Student: The target is the lipoyl-binding domain of glycine cleavage system H protein from Neisseria meningitidis serogroup B: TITVGITHHAQELLGDIVFVELPEVGANLAAEEQAGVVESVKAASDVYAPIAGEVVAVNEDLPSAPETANSDPYGAGWFFKLK

The starting antibody Fv is: VH: QVQLQQSGPRLVRPSQTLSLTCAISGDSITRRIIFWSWIRQSPSRGLEWLGRTALYTKPRNDYAVSVKSRITVNPDTSRNQFTLQLNSVTPEDTALYYCARRIKIEGGSLLDYWGQGTLVTVSS VL: QSALTQPASVSGSPGQSITISCTGTSSDVGRYDVVSWYQQHPDKAPKVLLYDVSKRASGVSSRFSGSKSGNTASLTISGLQAEDQADYHCSSLDAKLRDVFGGGTKLTVL

This is the structural model for those sequences.
């Protein structure tokens, strides 16, 4: 099981994150397949699956608090999990 | 070259629904992370953003607080267009209505293409 | 009433420079470097001049420049020409990334 999120370096390039789109639990993703979106004031970026796998969990708290992706990227700011 | 072509009635009676359409050429309503917007202009209020739709995996819509109880913006992927519906109109909704594309580019965000405008009068 | 404040009118003579202000709050103009300026001639749709405070849209003369300090953005038009006579609108984004506009400024070239 792999937890997918945004690195601290990438989040700084995007600035404040104001919106996230997460994949559906149960979706089967290919490696490098677009799985979600992260949006800041000036930019939006796709989030890709790093490997092929099934989405087994999504961070249901993140859409209502997208700034958490900036403030706690290695903890509460995770996006989704692949198996 | 992107062009936005508007259509819809120019006279609407109070309490009815105002409906406008914006047809897109040179771009696609299905292109991700593009904001398709409606903006209106009146002498008393100037330019006023009404709302937008964007197509991520799911539709992402957002509306101005002043109209959010009455407005719907819908994409129509089969016709490469998007619509504005504004319910329960009053004479205060009389304005010149524009559709526009908001694009986010490296280091920037702007409304780069605008429709030709549709003057809608709300009157008995 | 508009979310951003612009003067209702400004005037200048050919060859002079003029500046149009656009004042918002710490939640919009003061929060993001996303201020745009639009020129609108009579009976025409707005046309973008500047975005991101100071970047010129394609084909826009270097006579148009922009700046921002605190909660106030400025559009400066140097070498004023008759065809610059138009309405000018500023815009920014609020904390929810919704477009907010100024009330517009009518520029008269005398």

Tutor: Every structure and binding outcome here is computed rather than measured.

Student: Numbering each chain sequentially, with H: for heavy, L: for light and target residues unprefixed, does H:R60S/H:K104A/L:L93W make a weaker binder?

Tutor: Yes, far weaker by prediction. H:Arg60 and H:Lys104 start with salt bridges to Glu39, while L:Leu93 grazes Val41. Removing positive charge around Glu39 plausibly hurts, but the variant cannot be placed reliably, and no swap can be singled out.

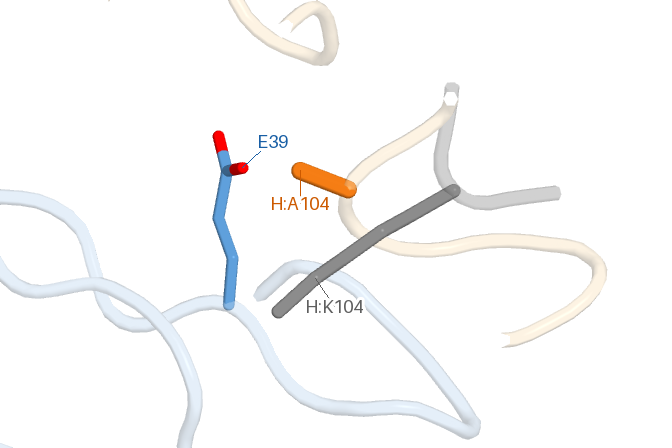
H:K104A beside Glu39, with the old binder overlaid on the new pose, the old side chain gray, the new orange and target residues blue. In every panel, a dashed line is a polar contact in that particular model; the text follows the consensus of the predictions, so the two can differ.

Student: How does H:R60L/L:V34W change affinity?

Tutor: It probably lowers it sharply, and no dependable pose is predicted. Leucine cannot reproduce H:Arg60's bridge to Glu39, and tryptophan may be too bulky where L:Val34 meets Val41 and Lys42. The start remains the working design.

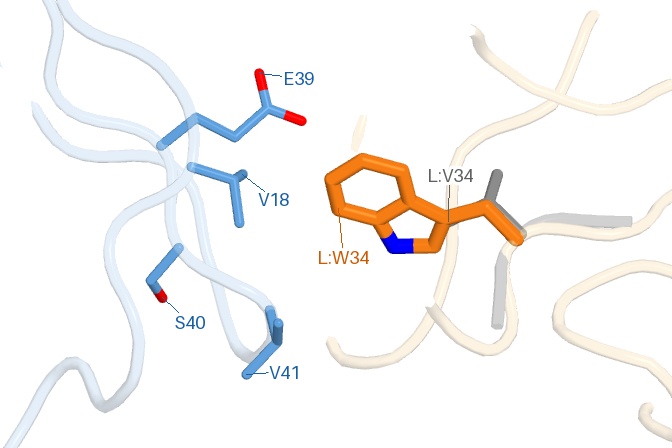
L:V34W near Val18, Glu39 and Val41, with the old binder overlaid on the new pose.

Student: How does H:I33F/H:I105V/L:L97A alter the interaction?

Tutor: The predicted interaction is enhanced, making this the working design. In CDR-H1, H:Ile33 touches Val37 and Ala44, whereas the broader phenylalanine lies along Ala44, Ser45 and Asp46. H:Val105, like its predecessor, only brushes Lys42, and L:Ala97 keeps Val41 but loses Val18. The credit belongs to the set.

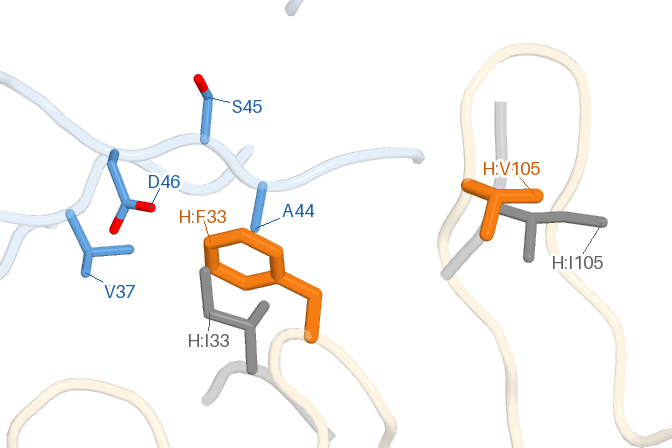
H:I33F/H:I105V with Val37, Ala44, Ser45 and Asp46.

Student: Would H:V105Q give a stronger or weaker binder?

Tutor: Neither, by prediction. Valine hardly reaches Lys42 and glutamine finds no lasting partner, so this CDR-H3 side chain seems to contribute little. Valine stays.

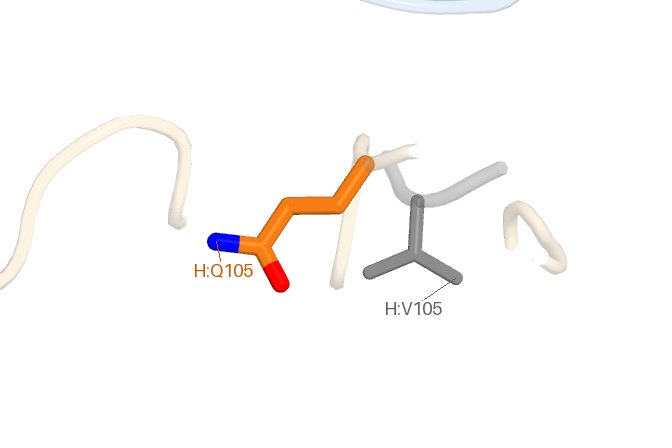
H:V105Q, with no target residue near enough to draw.

Student: Does H:Y56F/L:L93A favour or disfavour binding?

Tutor: It slightly favours predicted binding and is carried forward. In CDR-H2, H:Phe56 loses tyrosine's hydrogen bond to Glu39 but still rests against Phe19, Val37 and Glu39. L:Ala93 withdraws from Val41 as L:Val34 picks it up, and H:Phe33 gains Val37. Neighbours may simply settle better.

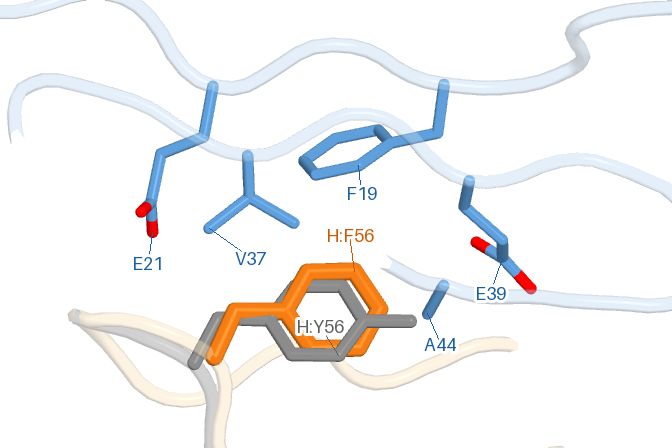
H:Y56F among Phe19, Val37 and Glu39.

Student: I wonder whether H:F56R/H:T57Y weakens binding.

Tutor: Yes, the predicted loss is large, so neither is kept. H:Arg56 bridges to Glu39, and H:Tyr57 trades threonine's side-chain hydrogen bonds for packing against Glu21, Ala35 and Gly36 and a bond to Gly36's backbone. However, H:Phe33 loses Val37, Ser45 and Asp46, suggesting that the longer side chains dislodge the neighbouring loop.

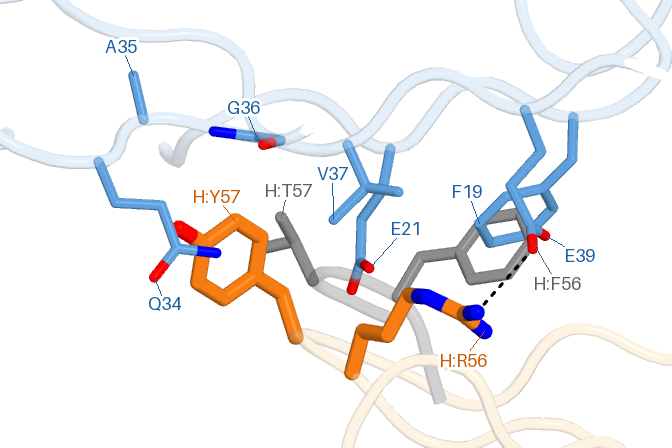
H:F56R/H:T57Y near Glu21, Gly36 and Glu39, with the old binder overlaid on the new pose.

Student: What does L:A97Y do to affinity?

Tutor: It is expected to lower it, so alanine stays. Tyrosine in CDR-L3 keeps Val18 and Val41 and adds a hydrogen bond to Val41's backbone. Yet H:Phe33 loses Ser45 and Asp46, and L:Tyr32 its bond to Asp16. Accommodating the ring here may shift the binder.

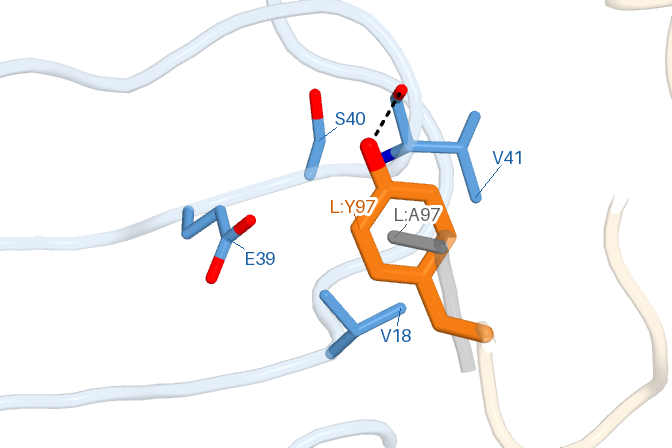
L:A97Y beside Val18 and Val41.

Student: State how L:Y32V alters the interaction.

Tutor: The modelled interaction is essentially unaltered. Valine in CDR-L1 still covers Val41 but gives up Asp16, perhaps offset by a new salt bridge from L:Asp33 to Lys42. Tyrosine is retained.

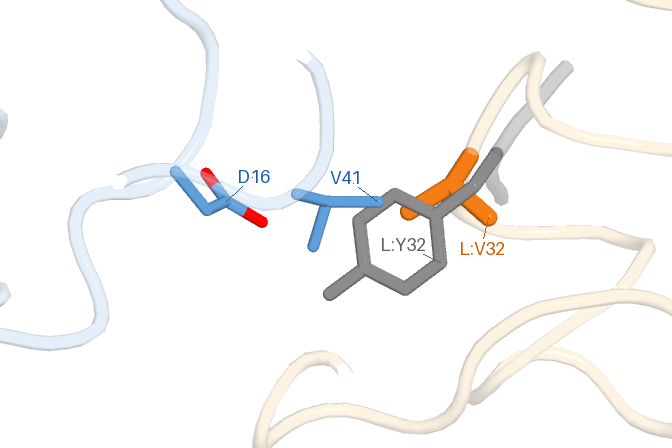
L:Y32V with Asp16 and Val41.

Student: Would you call H:T57S/H:L110Y stronger or weaker?

Tutor: Neither; predicted binding is comparable, and the working design stands. Serine preserves a hydroxyl for Glu21, though the bond to Gln34 goes. Neither leucine nor tyrosine at H:110 engages the target consistently.

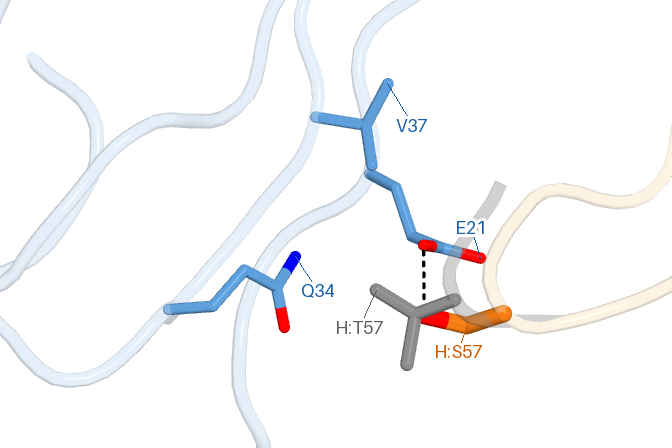
H:T57S near Glu21, Gln34 and Val37.

Student: Comment on whether H:I34V/H:S109N helps or hinders binding.

Tutor: It does neither in the predictions, so it is set aside. H:Asn109 reaches Lys42's backbone where serine has no regular partner, while L:Val34 loses Val41. Position H:34 makes no persistent target contact either way.

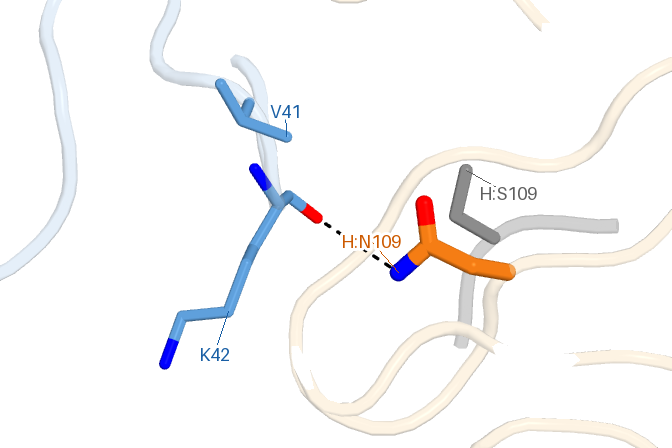
H:S109N beside Val41 and Lys42.

Student: Might H:F56Y/H:T57S make a weaker binder?

Tutor: Not weaker, just equivalent as modelled, and it is not adopted. H:Tyr56 regains its hydrogen bond to Glu39, while H:Ser57 holds Glu21 without Gln34. The ring at H:56 seems to matter more than its hydroxyl.

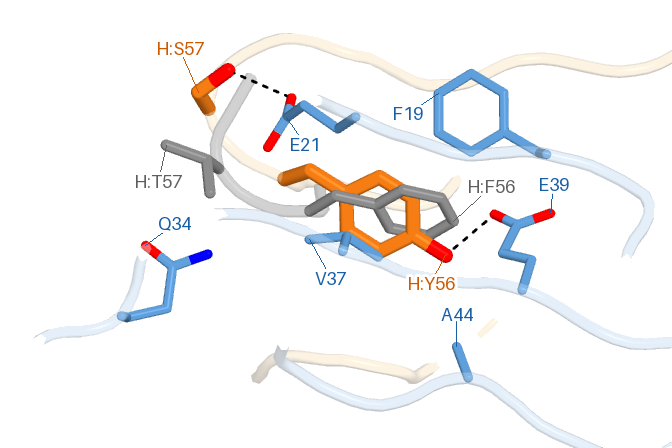
H:F56Y/H:T57S with Phe19, Glu21, Gln34 and Glu39.

Student: How does H:K104H/H:L110Y change affinity?

Tutor: Predicted affinity hardly moves, so neither swap stays. Histidine replaces lysine's salt bridge to Glu39 with a hydrogen bond and nestles against Lys42, Ala43 and Ala44. That packing may compensate as H:Arg52 also loses its bridge to Glu39. H:Tyr110 finds no stable partner.

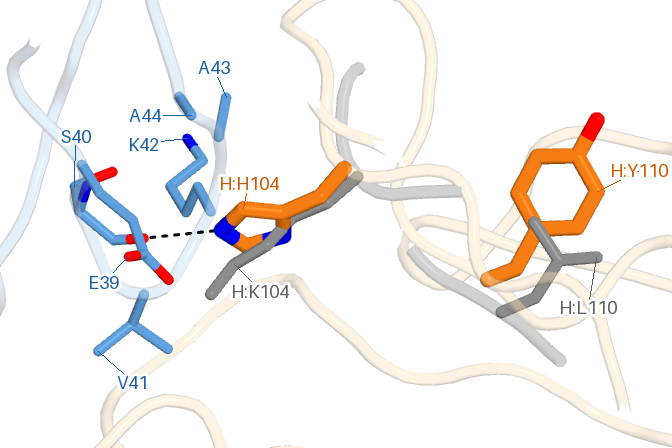
H:K104H/H:L110Y with the stretch from Glu39 to Ala44.

Student: What happens to the interaction with H:T57K/H:K104E/L:A97Y?

Tutor: Its computed strength is about the same, leaving the working design in place. H:Lys57 exchanges hydrogen bonds for packing against Glu21, Gln34 and Val37. H:Glu104 loses Glu39 and Ser40 but keeps Ala43, and L:Tyr97 lets go of Val18 and Val41. The contacts do not explain why these losses are tolerated.

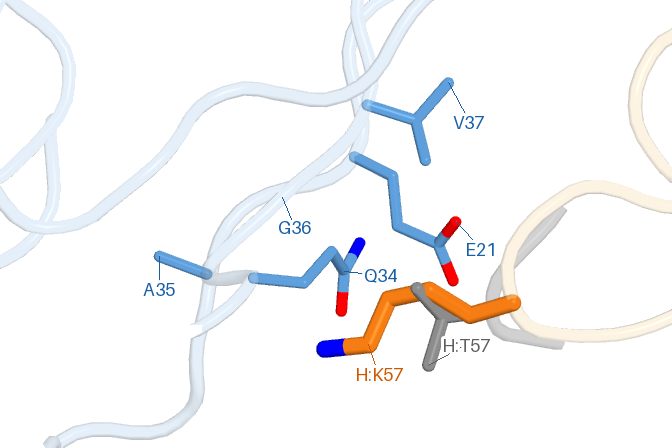
H:T57K near Glu21, Gln34 and Val37.

Student: If H:K104H were made alone, would the binder be stronger or weaker?

Tutor: Neither, according to the prediction. Histidine keeps Ala43 without bonding to Glu39 or Ser40, which suggests that lysine's salt bridge is dispensable here. Lysine nevertheless stays.

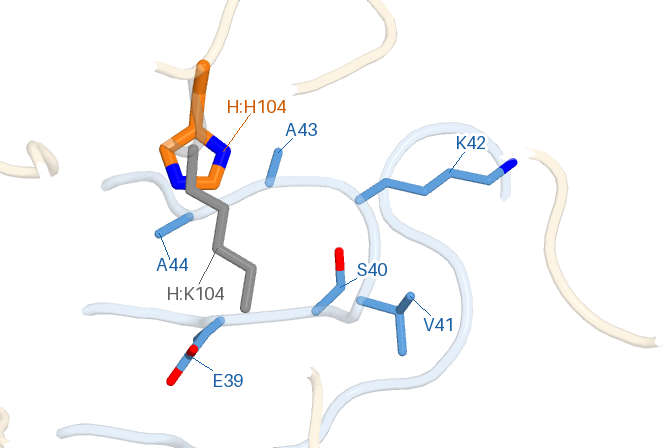
H:K104H alongside Glu39, Ser40 and Ala43.

Student: Does H:S109N alone favour or disfavour binding?

Tutor: It favours predicted binding and joins the working design. Asparagine's longer side chain, in CDR-H3, hydrogen-bonds to Lys42's backbone and also leans against that residue. This packing is absent when H:I34V accompanies it, which may explain the different outcome.

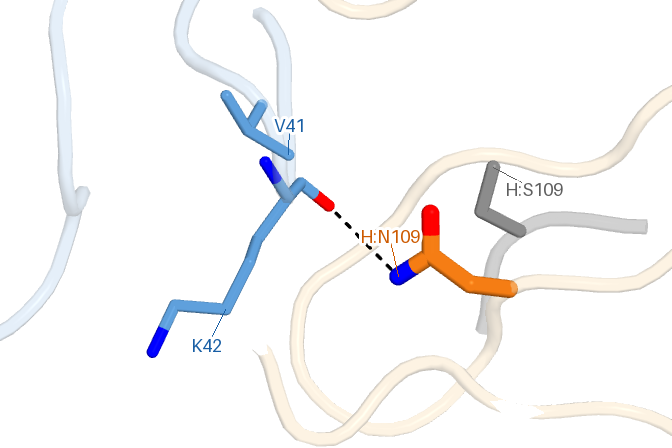
H:S109N with Val41 and Lys42.

Student: Could you tell me if L:R31N weakens binding?

Tutor: It is predicted to be equivalent, and arginine stays. L:Arg31's salt bridge to Asp16 dwindles to a glancing touch, so this CDR-L1 charge pair appears to add little.

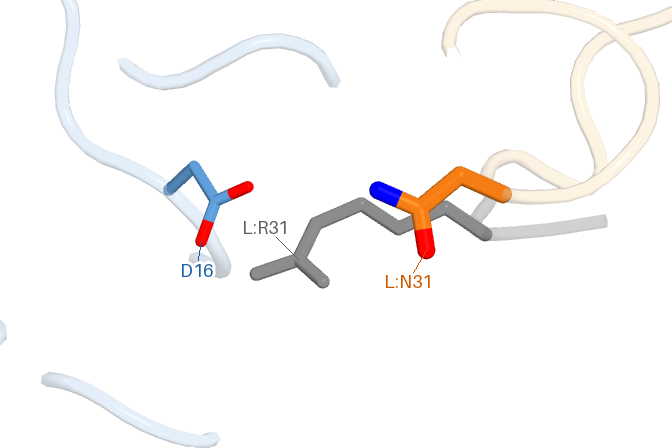
L:R31N beside Asp16.

Student: How does H:F33I/L:A95R affect affinity?

Tutor: It probably leaves it unchanged, judging by the prediction, and is not adopted. Isoleucine now covers Val37, Ala44, Ser45 and Asp46 just as phenylalanine does, so an aromatic ring seems optional. L:Arg95, like alanine, only skims Val18 and Val41.

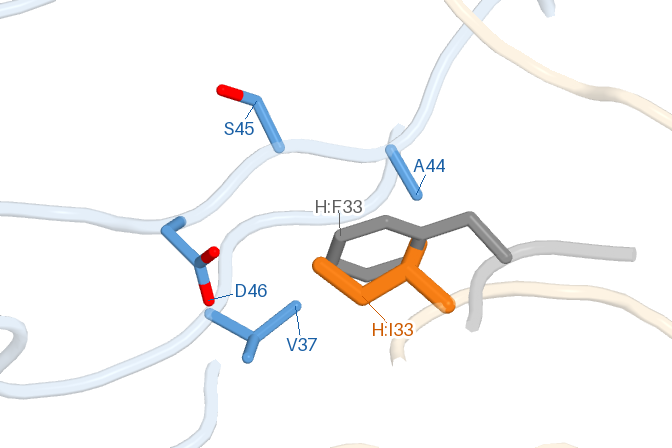
H:F33I against Val37, Ala44, Ser45 and Asp46.

Student: Which design ranks highest overall?

Tutor: The one carrying H:I33F/H:Y56F/H:I105V/H:S109N/L:L93A/L:L97A. It is predicted to bind far better than the start, with moderate confidence in its interface: VH: QVQLQQSGPRLVRPSQTLSLTCAISGDSITRRFIFWSWIRQSPSRGLEWLGRTALFTKPRNDYAVSVKSRITVNPDTSRNQFTLQLNSVTPEDTALYYCARRIKVEGGNLLDYWGQGTLVTVSS VL: QSALTQPASVSGSPGQSITISCTGTSSDVGRYDVVSWYQQHPDKAPKVLLYDVSKRASGVSSRFSGSKSGNTASLTISGLQAEDQADYHCSSADAKARDVFGGGTKLTVL

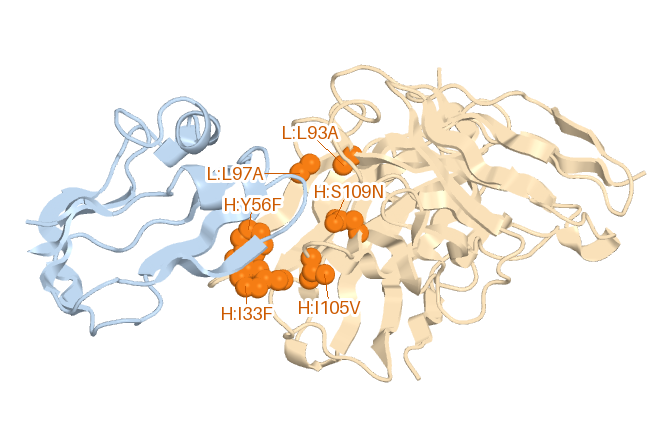
The whole final complex, with the target pale blue, the binder pale orange and side chains that differ from the start as orange spheres.

Student: What does this target want from a binder?

Tutor: The predictions favour a hydrophobic side chain at H:33 along Val37 and Ala44 to Asp46, an aromatic ring at H:56 over Phe19 and Val37, and asparagine at H:109 for Lys42's backbone. Around Val41, they lean toward small residues at L:93 and L:97, although those gains come in combinations.

H:Arg52, H:Arg60 and H:Lys104 surround Glu39 with positive charge. H:104 tolerates substitution, but H:Arg60 looks worth keeping, since the designs replacing it, always alongside other swaps, fare far worse. H:105, H:110, L:31 and L:32 accept the alternatives tried.

The predictions argue against pairing H:Arg56 with H:Tyr57, against tyrosine alone at L:97 and, less certainly, against tryptophan at L:34 or L:93. A new local bond seems a poor trade when packing elsewhere gives way.